# Walking a Minibinder Across Metallo-beta-lactamase Domain-Containing Protein 1-like

The target is metallo-beta-lactamase domain-containing protein 1-like, from Metazoa.

Target sequence: MRALMTSCDVIGTMADVFVLRDGYGHEDETGTYRANCTISLIKCPAMKINVLVDTGSPWDRDFLVAKLTEHCLTPDDVTHVVGTHGHVDHIGNLNLFTSATHIVSHDIVSRGDRYTLHDFRLDNPYRIAESPRIDVIPTPGHTGRDVSVLVRAHDEENVLIAGDLFENERDLTDEKLWKDNSECPEIQAESRRRVLEFADWIIPGHGRKFRVVKK

Starting binder sequence: GREMTLDQIVMRLRFAFPDDAEFSKALSRWEFRRRHRSRSSSSSSSSSVEAFLDDEFEDLMDLYGSSSGASSSAAASMRSRVRRRAEELLEQQQ

Modelled complex:
């Protein structure tokens, strides 16, 4: 079998970004809130980099391993794990990835217990890869130290893996959907505004990816 | 109303001075040290903003002053601006 593009291949700027699960969040018929986060995988074969962005909840272990196997990866093949923020539905399986550098919010930890200080600013991202460009950028507001992952191939579209900076596409027009879950809505609004200036696609924390309509 | 946490105070201070990279660095260094140190019990029964002003503000501004290379006048000005912003947060909370 040739390794070239086939009818099953992702074409264009999304060739290296895979959504392993669309997140969701809703109240069921009994009034119980049910949620799971979006889980995303970035593959950069040329650099032998595989980035997992958010790890699901503690109950997602077998699902997560199965999805990685579908992409020909074991947990040890994951080189970087990014937790967009420290809520239980996003960091539930960090322990599977003992070969990875972990970036959870602003914490950067490798080889078990080695912390690295990085001053996260939009003009000072934590760069995981150059080609495609994979940057961890600060997008605070949902919590105090949220990050997002920006993927940019040279001259290709920008994909933002946003965590709960955006709950889902509906929160673009129904602001209660994100404001009610925000530790600081005015700061989150600024983070949202800034990324909408440069992102072409957003992968939200609890919904399907959506295209940014620019003016 | 709900009392601000220290993380919320830091988030708001970082966004109050968005163009000062040296203050951002000082905040990041201060946060890193705080997360990896033993907690002192010097806090009073005051709010989190009052505890920040009492217990943490001087350490943060020492980090800024030592790393920025700014004149003593510029560092004093930034100290006053940061203190005022924290006091405004306290007033808004009440």
């Amino acid at each position: 079998m040739r390794a070239l593009m086939t009818s099953c291949d992702v074409i264009g700027t999304m060739a290296d970004v895979f959504v392993l699960r669309d997140g969701y969040g809703h109240e069921d018929e009994t009034g119980t809130y049910r949620a799971n986060c979006t889980i995303s995988l970035i593959k950069c074969p040329a650099m032998k980099i595989n980035v997992l962005v958010d790890t699901g909840s503690p109950w997602d272990r077998d699902f997560l391993v199965a999805k990685l196997t579908e992409h020909c990866l074991t947990p040890d093949d994951v080189t970087h794990v990014v937790g967009t923020h420290g809520h239980v539905d996003h960091i539930g399986n960090l322990n599977l990835f003992t070969s990875a550098t972990h970036i959870v919010s602003h914490d950067i930890v490798s080889r078990g217990d080695r912390y690295t200080l990085h001053d996260f600013r939009l003009d000072n991202p934590y760069r995981i890869a150059e080609s495609p460009r994979i940057d961890v950028i600060p997008t605070p507001g949902h919590t105090g130290r949220d990050v997002s992952v920006l993927v940019r191939a040279h001259d290709e579209e920008n994909v933002l893996i946003a965590g709960d900076l955006f709950e889902n596409e509906r929160d673009l027009t129904d602001e209660k959907l994100w404001k009610d879950n925000s530790e600081c809505p005015e700061i989150q609004a600024e983070s949202r505004r800034r990324v909408l200036e440069f992102a072409d696609w957003i992968i939200p924390g609890h919904g399907r990816k959506f295209r940014v309509v620019k003016k | 109303g709900r009392e601000m946490t220290l993380d919320q105070i830091v988030m708001r201070l970082r966004f109050a001075f968005p163009d000062d990279a040296e203050f951002s660095k000082a905040l990041s260094r201060w946060e890193f040290r705080r997360r990896h140190r033993s907690r002192s019990s010097s806090s009073s029964s005051s709010s989190s903003v009052e505890a920040f002003l009492d217990d943490e503000f001087e350490d943060l501004m020492d980090l800024y002053g030592s790393s920025s290379g700014a004149s003593s006048s510029a560092a004093a000005s930034m100290r006053s601006r940061v203190r005022r912003r924290a006091e405004e947060l306290l007033e808004q909370q009440q």

Every structure and every binding outcome described here was calculated by computer; none was measured in a laboratory.

1. Let's talk about Ser28→Thr, in helix 2 of the binder. In the starting design, which served as the first template, Ser28 hydrogen-bonded to the target's Asp119 and rested against it. The substitution was predicted to help binding, by a plain margin, so it was carried forward. Thr28 kept the hydrogen bond to Asp119 and also touched the target's Leu117, while the binder's Lys25 settled against Asp119. Threonine keeps serine's hydroxyl and adds a methyl group, and that small greasy addition probably suited Leu117.

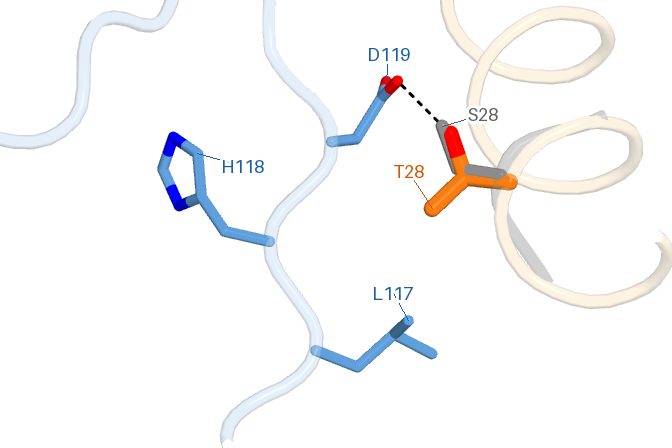
Ser28→Thr beside the target's Leu117, His118 and Asp119, with the old side chain in gray, the new one in orange and the target's residues in blue. These views use one predicted model apiece and draw its polar contacts as dashes; the description keeps to bonds found in a majority of the models.

2. The next variant carried Ser47→Asp, in a loop of the binder. Ser47 had no lasting contact with the target. Predicted binding by the Ser47→Asp variant resembled that of the template, which therefore stayed as it was. Asp47 made no lasting contact either. A new negative charge probably counts for little at a position that doesn't meet the target.

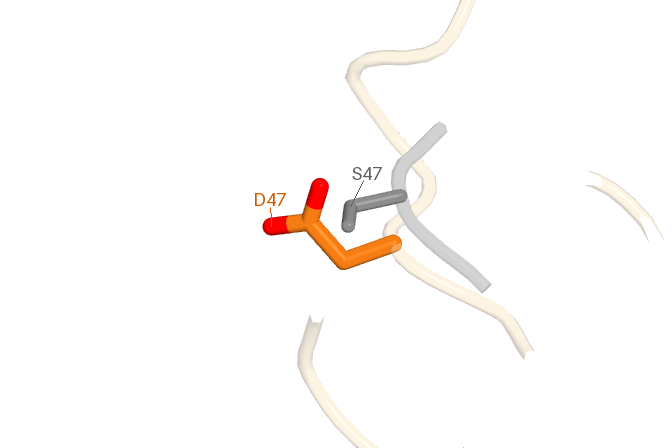
Ser47→Asp in its loop, with no target residue close enough to be drawn.

3. Next we looked at Arg12→Phe, in helix 1. Arg12 formed a salt bridge with the target's Glu186. The predicted call was reduced binding, by a plain margin, and the substitution was dropped. Phe12 lay against the target's Cys184 and Ile187 instead, so it gained greasy contact but gave up the charge pair. The likely reason is that an uncharged ring left the acidic Glu186 without a partner.

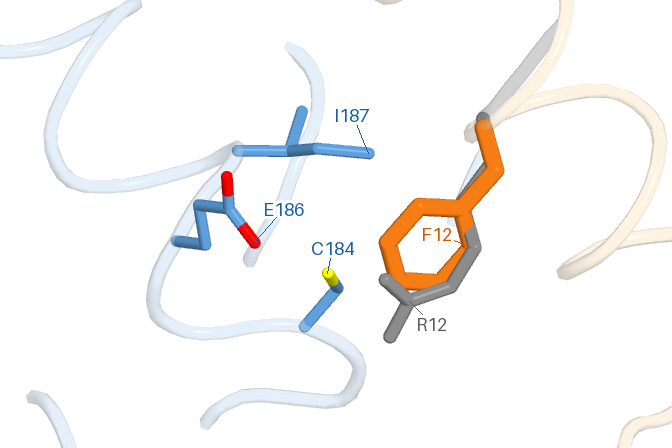
Arg12→Phe beside the target's Cys184, Glu186 and Ile187.

4. Gly69→Lys changed another loop residue of the binder, one with no lasting contact with the target. The substitution was predicted to be neutral with respect to affinity, and the template was kept. Lys69 did not reach the target. Elsewhere, the binder's Arg12 gained contact with the target's Cys184, while Ser24 lost its contact with the target's Arg121. These small shifts came with no clear change in predicted binding, as might be expected for a substitution away from the interface.

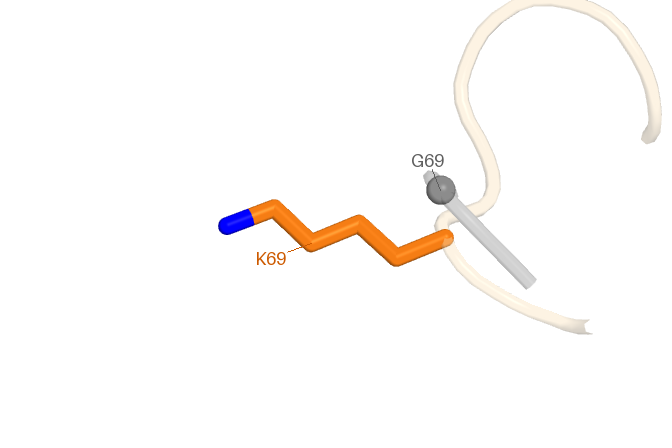
Gly69→Lys in its loop, with no target residue close enough to be drawn.

5. This variant joined two substitutions, Met11→Phe + Ser24→Ile. In helix 1, Met11 nestled against the target's Pro140, Gly144, Cys184 and Ile187. In helix 2, Ser24 hydrogen-bonded to the target's Asp119 and touched Arg121. Scoring the pair suggested far poorer binding to the target, and neither was kept. The model gave no trustworthy placement for the variant, so its new contacts cannot be read. Isoleucine cannot make a side-chain hydrogen bond and phenylalanine is bulkier than methionine; either change may have hurt, and the test does not separate them.

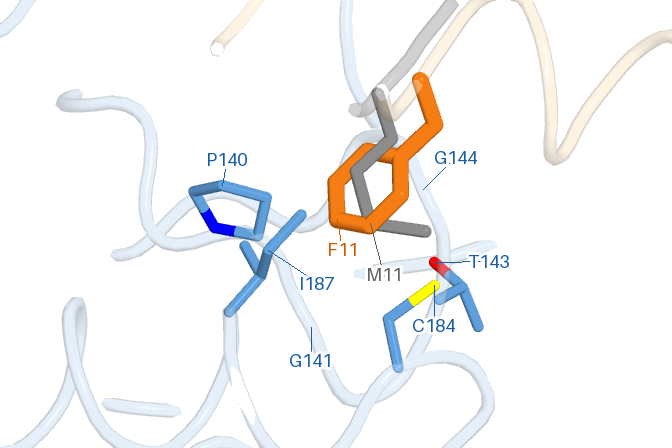
Met11→Phe beside the target's Pro140, Gly141, Thr143, Gly144, Cys184 and Ile187.

6. Let's turn to Pro18→Glu, in the loop between helices 1 and 2. Pro18 had no lasting contact with the target. The substitution was predicted to help binding, by a plain margin, and it joined Thr28 in the template. Glu18 formed a salt bridge with the target's Arg194, although the binder's Glu31 lost its own salt bridge with the target's Arg145. The new pairing of opposite charges is the likeliest source of the gain, and it apparently outweighed the loss at Glu31.

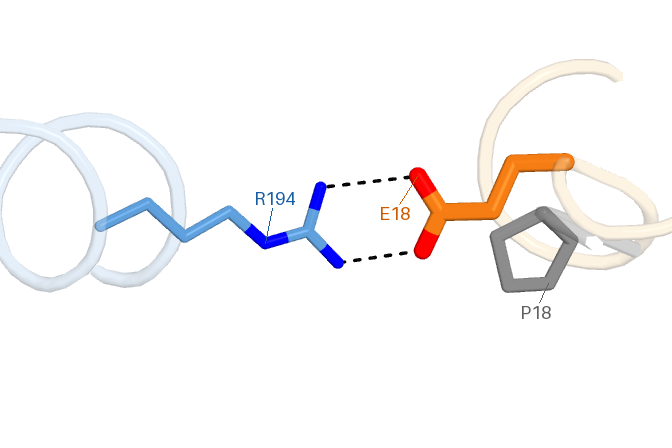
Pro18→Glu beside the target's Arg194.

7. Two helix 2 residues changed together here, Ala21→Tyr + Glu31→Tyr. Ala21 only grazed the target's Asp119 and Arg121, and Glu31 made equally light contact with Arg145. Predicted binding by the double variant trailed that of the template by a wide margin, and both substitutions were set aside. No reliable pose emerged, so there are no new contacts to interpret. Tyrosine is much larger than alanine, and at position 31 it also removed a negative charge near Arg145. Either could have contributed, but their shares are unknown.

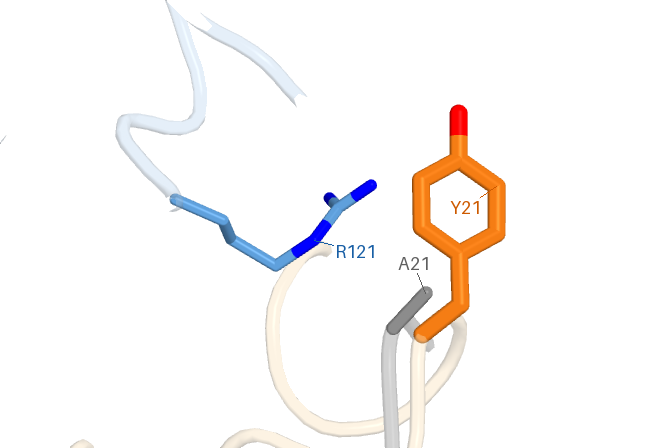
Ala21→Tyr beside the target's Arg121.

8. Next we looked at Asp55→Asn, in helix 3. Asp55 had no lasting contact with the target. The predicted call was no real change in binding, and the template stood. Asn55 also stayed clear of the target, though the binder's Glu31 recovered its salt bridge with the target's Arg145. That recovery brought no visible gain in the prediction, a caution against judging a variant by one salt bridge.

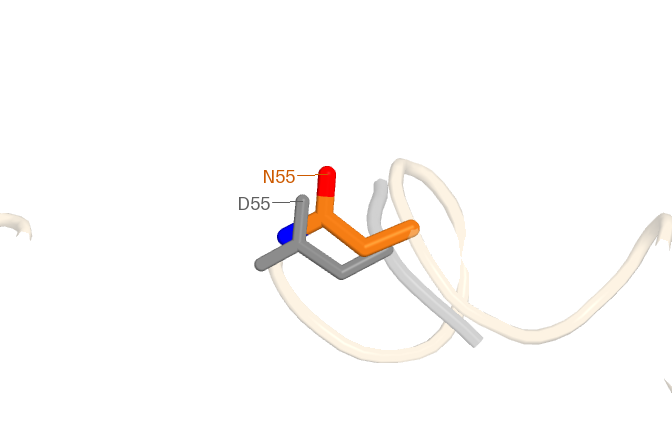
Asp55→Asn in helix 3, with no target residue close enough to be drawn.

9. Glu31→Asp + Arg33→Lys changed two residues of helix 2, each to another of the same charge. Glu31 lay only lightly against the target's Arg145, and Arg33 had no lasting contact. The paired substitutions were predicted to enhance affinity for the target, by a plain margin, and both were carried forward. Asp31 formed a salt bridge with Arg145, as did the binder's Asp7, while Arg14 came to rest against the target's His106. Less favorably, the binder's Arg34 now sat near Arg145, positive beside positive. Two acids around Arg145 probably helped, but the pair was never split, so neither substitution can claim the gain.

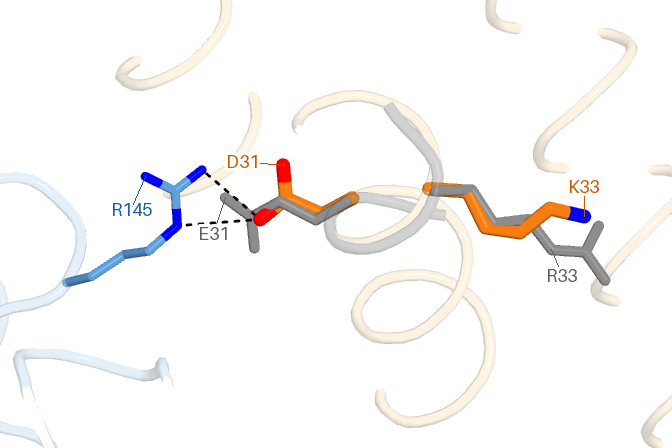
Glu31→Asp + Arg33→Lys beside the target's Arg145.

10. Position 12 came up again with Arg12→His. In the updated template, Arg12 still formed its salt bridge with the target's Glu186. Scoring the substitution suggested essentially unchanged binding to the target, so Arg12 stayed. His12 gave up the salt bridge and touched the target's Ile187. Loss of that bridge therefore does not always carry a visible cost. Histidine is polar and can take up a positive charge, which may make it a gentler replacement beside Glu186 than phenylalanine, though the two were tried in different templates.

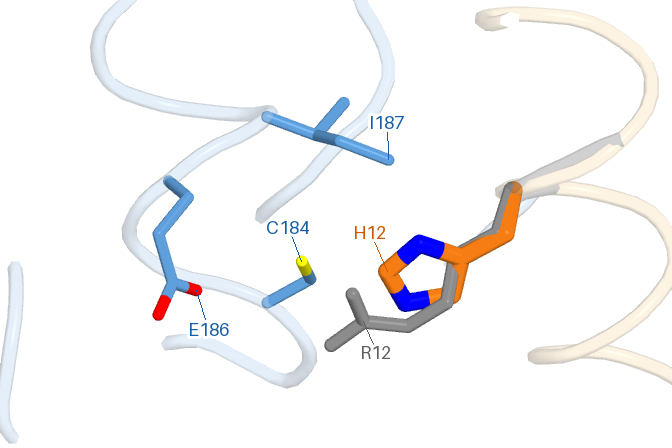
Arg12→His beside the target's Cys184, Glu186 and Ile187.

11. Let's talk about Arg85→Phe, in helix 4. Arg85 had no lasting contact with the target. The substitution was not predicted to change binding noticeably, and the template was left alone. Phe85 made no lasting contact either. Even this large change, from a charged side chain to a greasy aromatic one, probably meant little to the interface because it happened away from it.

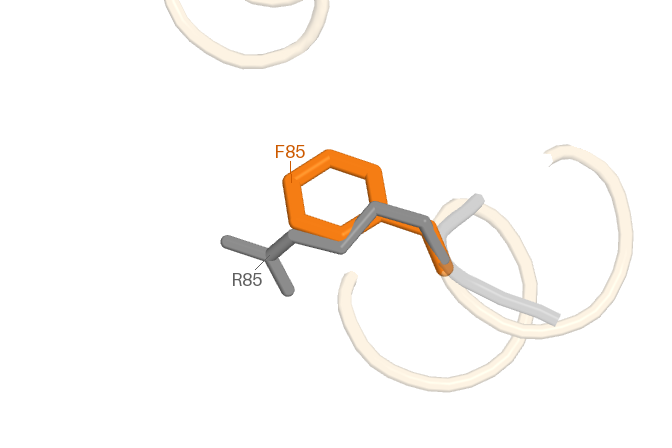
Arg85→Phe in helix 4, with no target residue close enough to be drawn.

12. This variant combined Arg12→Pro + Lys25→Asn. Arg12, in helix 1, held its salt bridge with the target's Glu186, and Lys25, in helix 2, lay against the target's Asp119. Predicted binding by the double variant fell far short of the template's, and neither substitution was kept. The binder shifted on the target, and neither new residue made lasting contact. Asp7 lost its salt bridge with Arg145, and Arg14 left His106. Proline tends to disrupt helices, which may explain the shift, but the loss of lysine's positive charge near Asp119 cannot be ruled out.

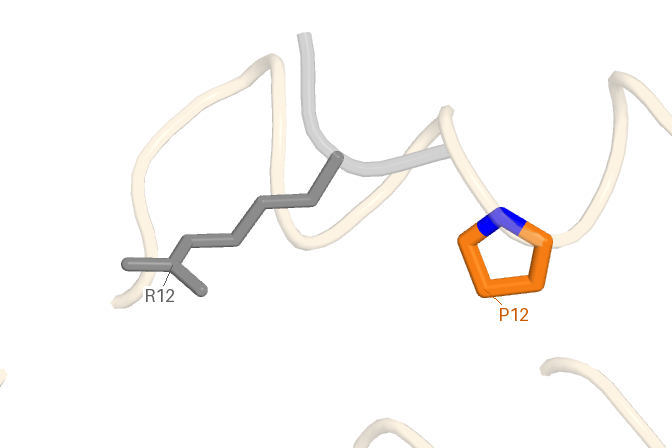
Arg12→Pro, with the old binder laid onto the new pose and no target residue close enough to be drawn.

13. Next we looked at Ala21→Pro + Asp55→Asn. Ala21, in helix 2, brushed the target's Asp119 and Arg121, while Asp55, in helix 3, had no lasting contact. The predicted call was little or no change in binding, and the template was retained. Pro21 rested against Arg121, and Asn55 again stayed away from the target. Proline is often tolerated near the start of a helix, which may be why it did no visible harm here.

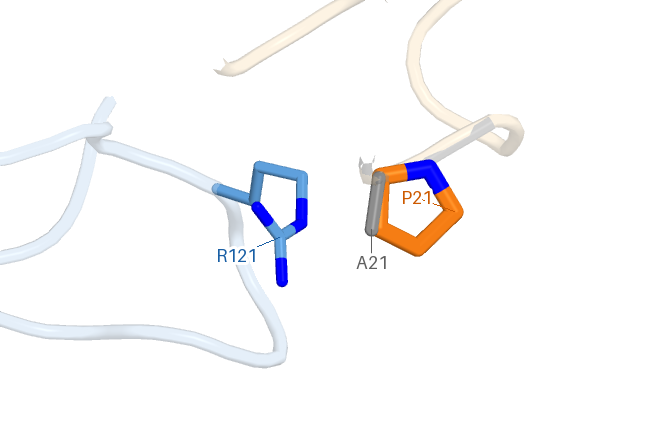
Ala21→Pro beside the target's Arg121.

14. Glu18→His + Phe32→Leu altered two residues that both met the target. Glu18 formed the salt bridge with Arg194, and Phe32, in helix 2, packed against Tyr115 and Leu117. Together the substitutions were predicted to reduce affinity for the target severely, and both were rejected. The model offered no dependable pose, so the new contacts are unknown. The variant lost both an acid facing Arg194 and an aromatic ring facing Tyr115; either loss could matter, and the test does not apportion the blame.

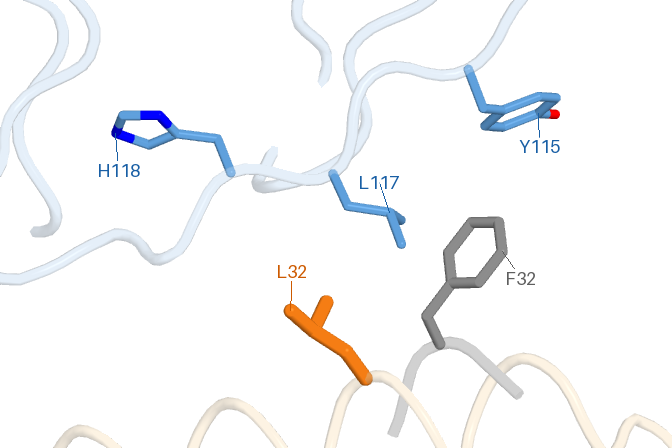
Phe32→Leu beside the target's Tyr115, Leu117 and His118.

15. The last variant carried Phe15→Glu, in helix 1. Phe15 packed against the target's Ile187 and Glu190. Scoring the substitution suggested far poorer binding to the target, and Phe15 was kept. Glu15 made only slight contact with Ile187. The likely reason is that a charged side chain is a poor substitute for a greasy ring against Ile187, and it also placed a negative charge near the acidic Glu190.

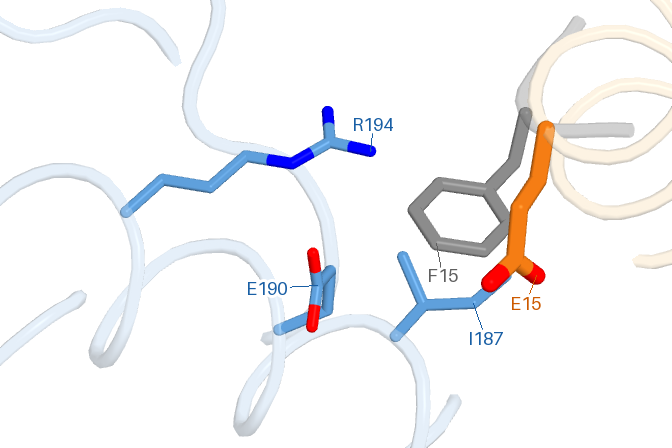
Phe15→Glu beside the target's Ile187, Glu190 and Arg194.

The overall best was the template that came out of variant 9, carrying Ser28→Thr, Pro18→Glu, Glu31→Asp and Arg33→Lys. It was predicted to bind far better than the starting design, and its modelled interface was a confident one.

Final binder sequence: GREMTLDQIVMRLRFAFEDDAEFSKALTRWDFKRRHRSRSSSSSSSSSVEAFLDDEFEDLMDLYGSSSGASSSAAASMRSRVRRRAEELLEQQQ

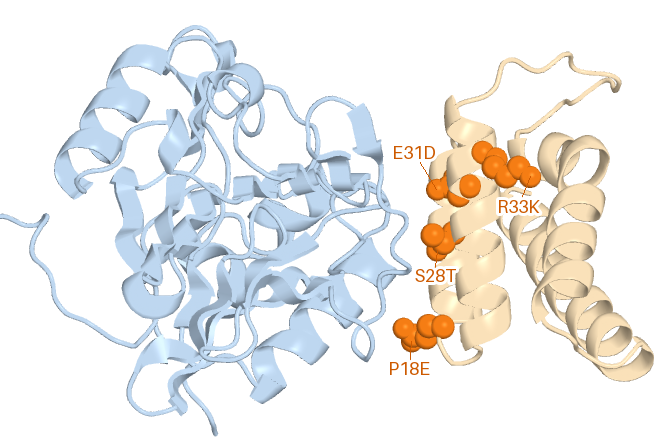
The whole final complex, with the target in pale blue, the binder in pale orange and the side chains that differ from the start as orange spheres.

**What this target wants from a binder**

The predictions favor a binder that lays helices 1 and 2 across the target and matches each patch with the right kind of side chain. On helix 1, position 15 needs a large greasy residue against the target's Ile187; a negative charge there was costly. Met11 fills the neighboring patch around Pro140, Cys184 and Ile187 and is best left alone, though its replacement was tested only alongside another. Position 12 favors a polar or positively charged residue near Glu186. Arginine and histidine scored alike, phenylalanine did worse, and proline belonged to a pair that failed badly.

In the loop, an acid at position 18 suits the target's Arg194. On helix 2, threonine at position 28 serves both Asp119 and Leu117, and an acid at position 31 suits Arg145, with aspartate the favored choice as part of a pair. Phe32 against Tyr115 and Leu117, Ser24 beside Asp119 and Lys25 near Asp119 all look worth keeping, but each was changed only in combination, so that advice is tentative. Position 21 accepted proline, while tyrosine appeared only in a failed pair.

The predictions also advise against bulky or greasy replacements where a small or charged residue already fits, and against proline within helix 1. Changes at positions 47, 55, 69 and 85, all away from the target, made no clear difference, so effort is better spent where the two proteins meet.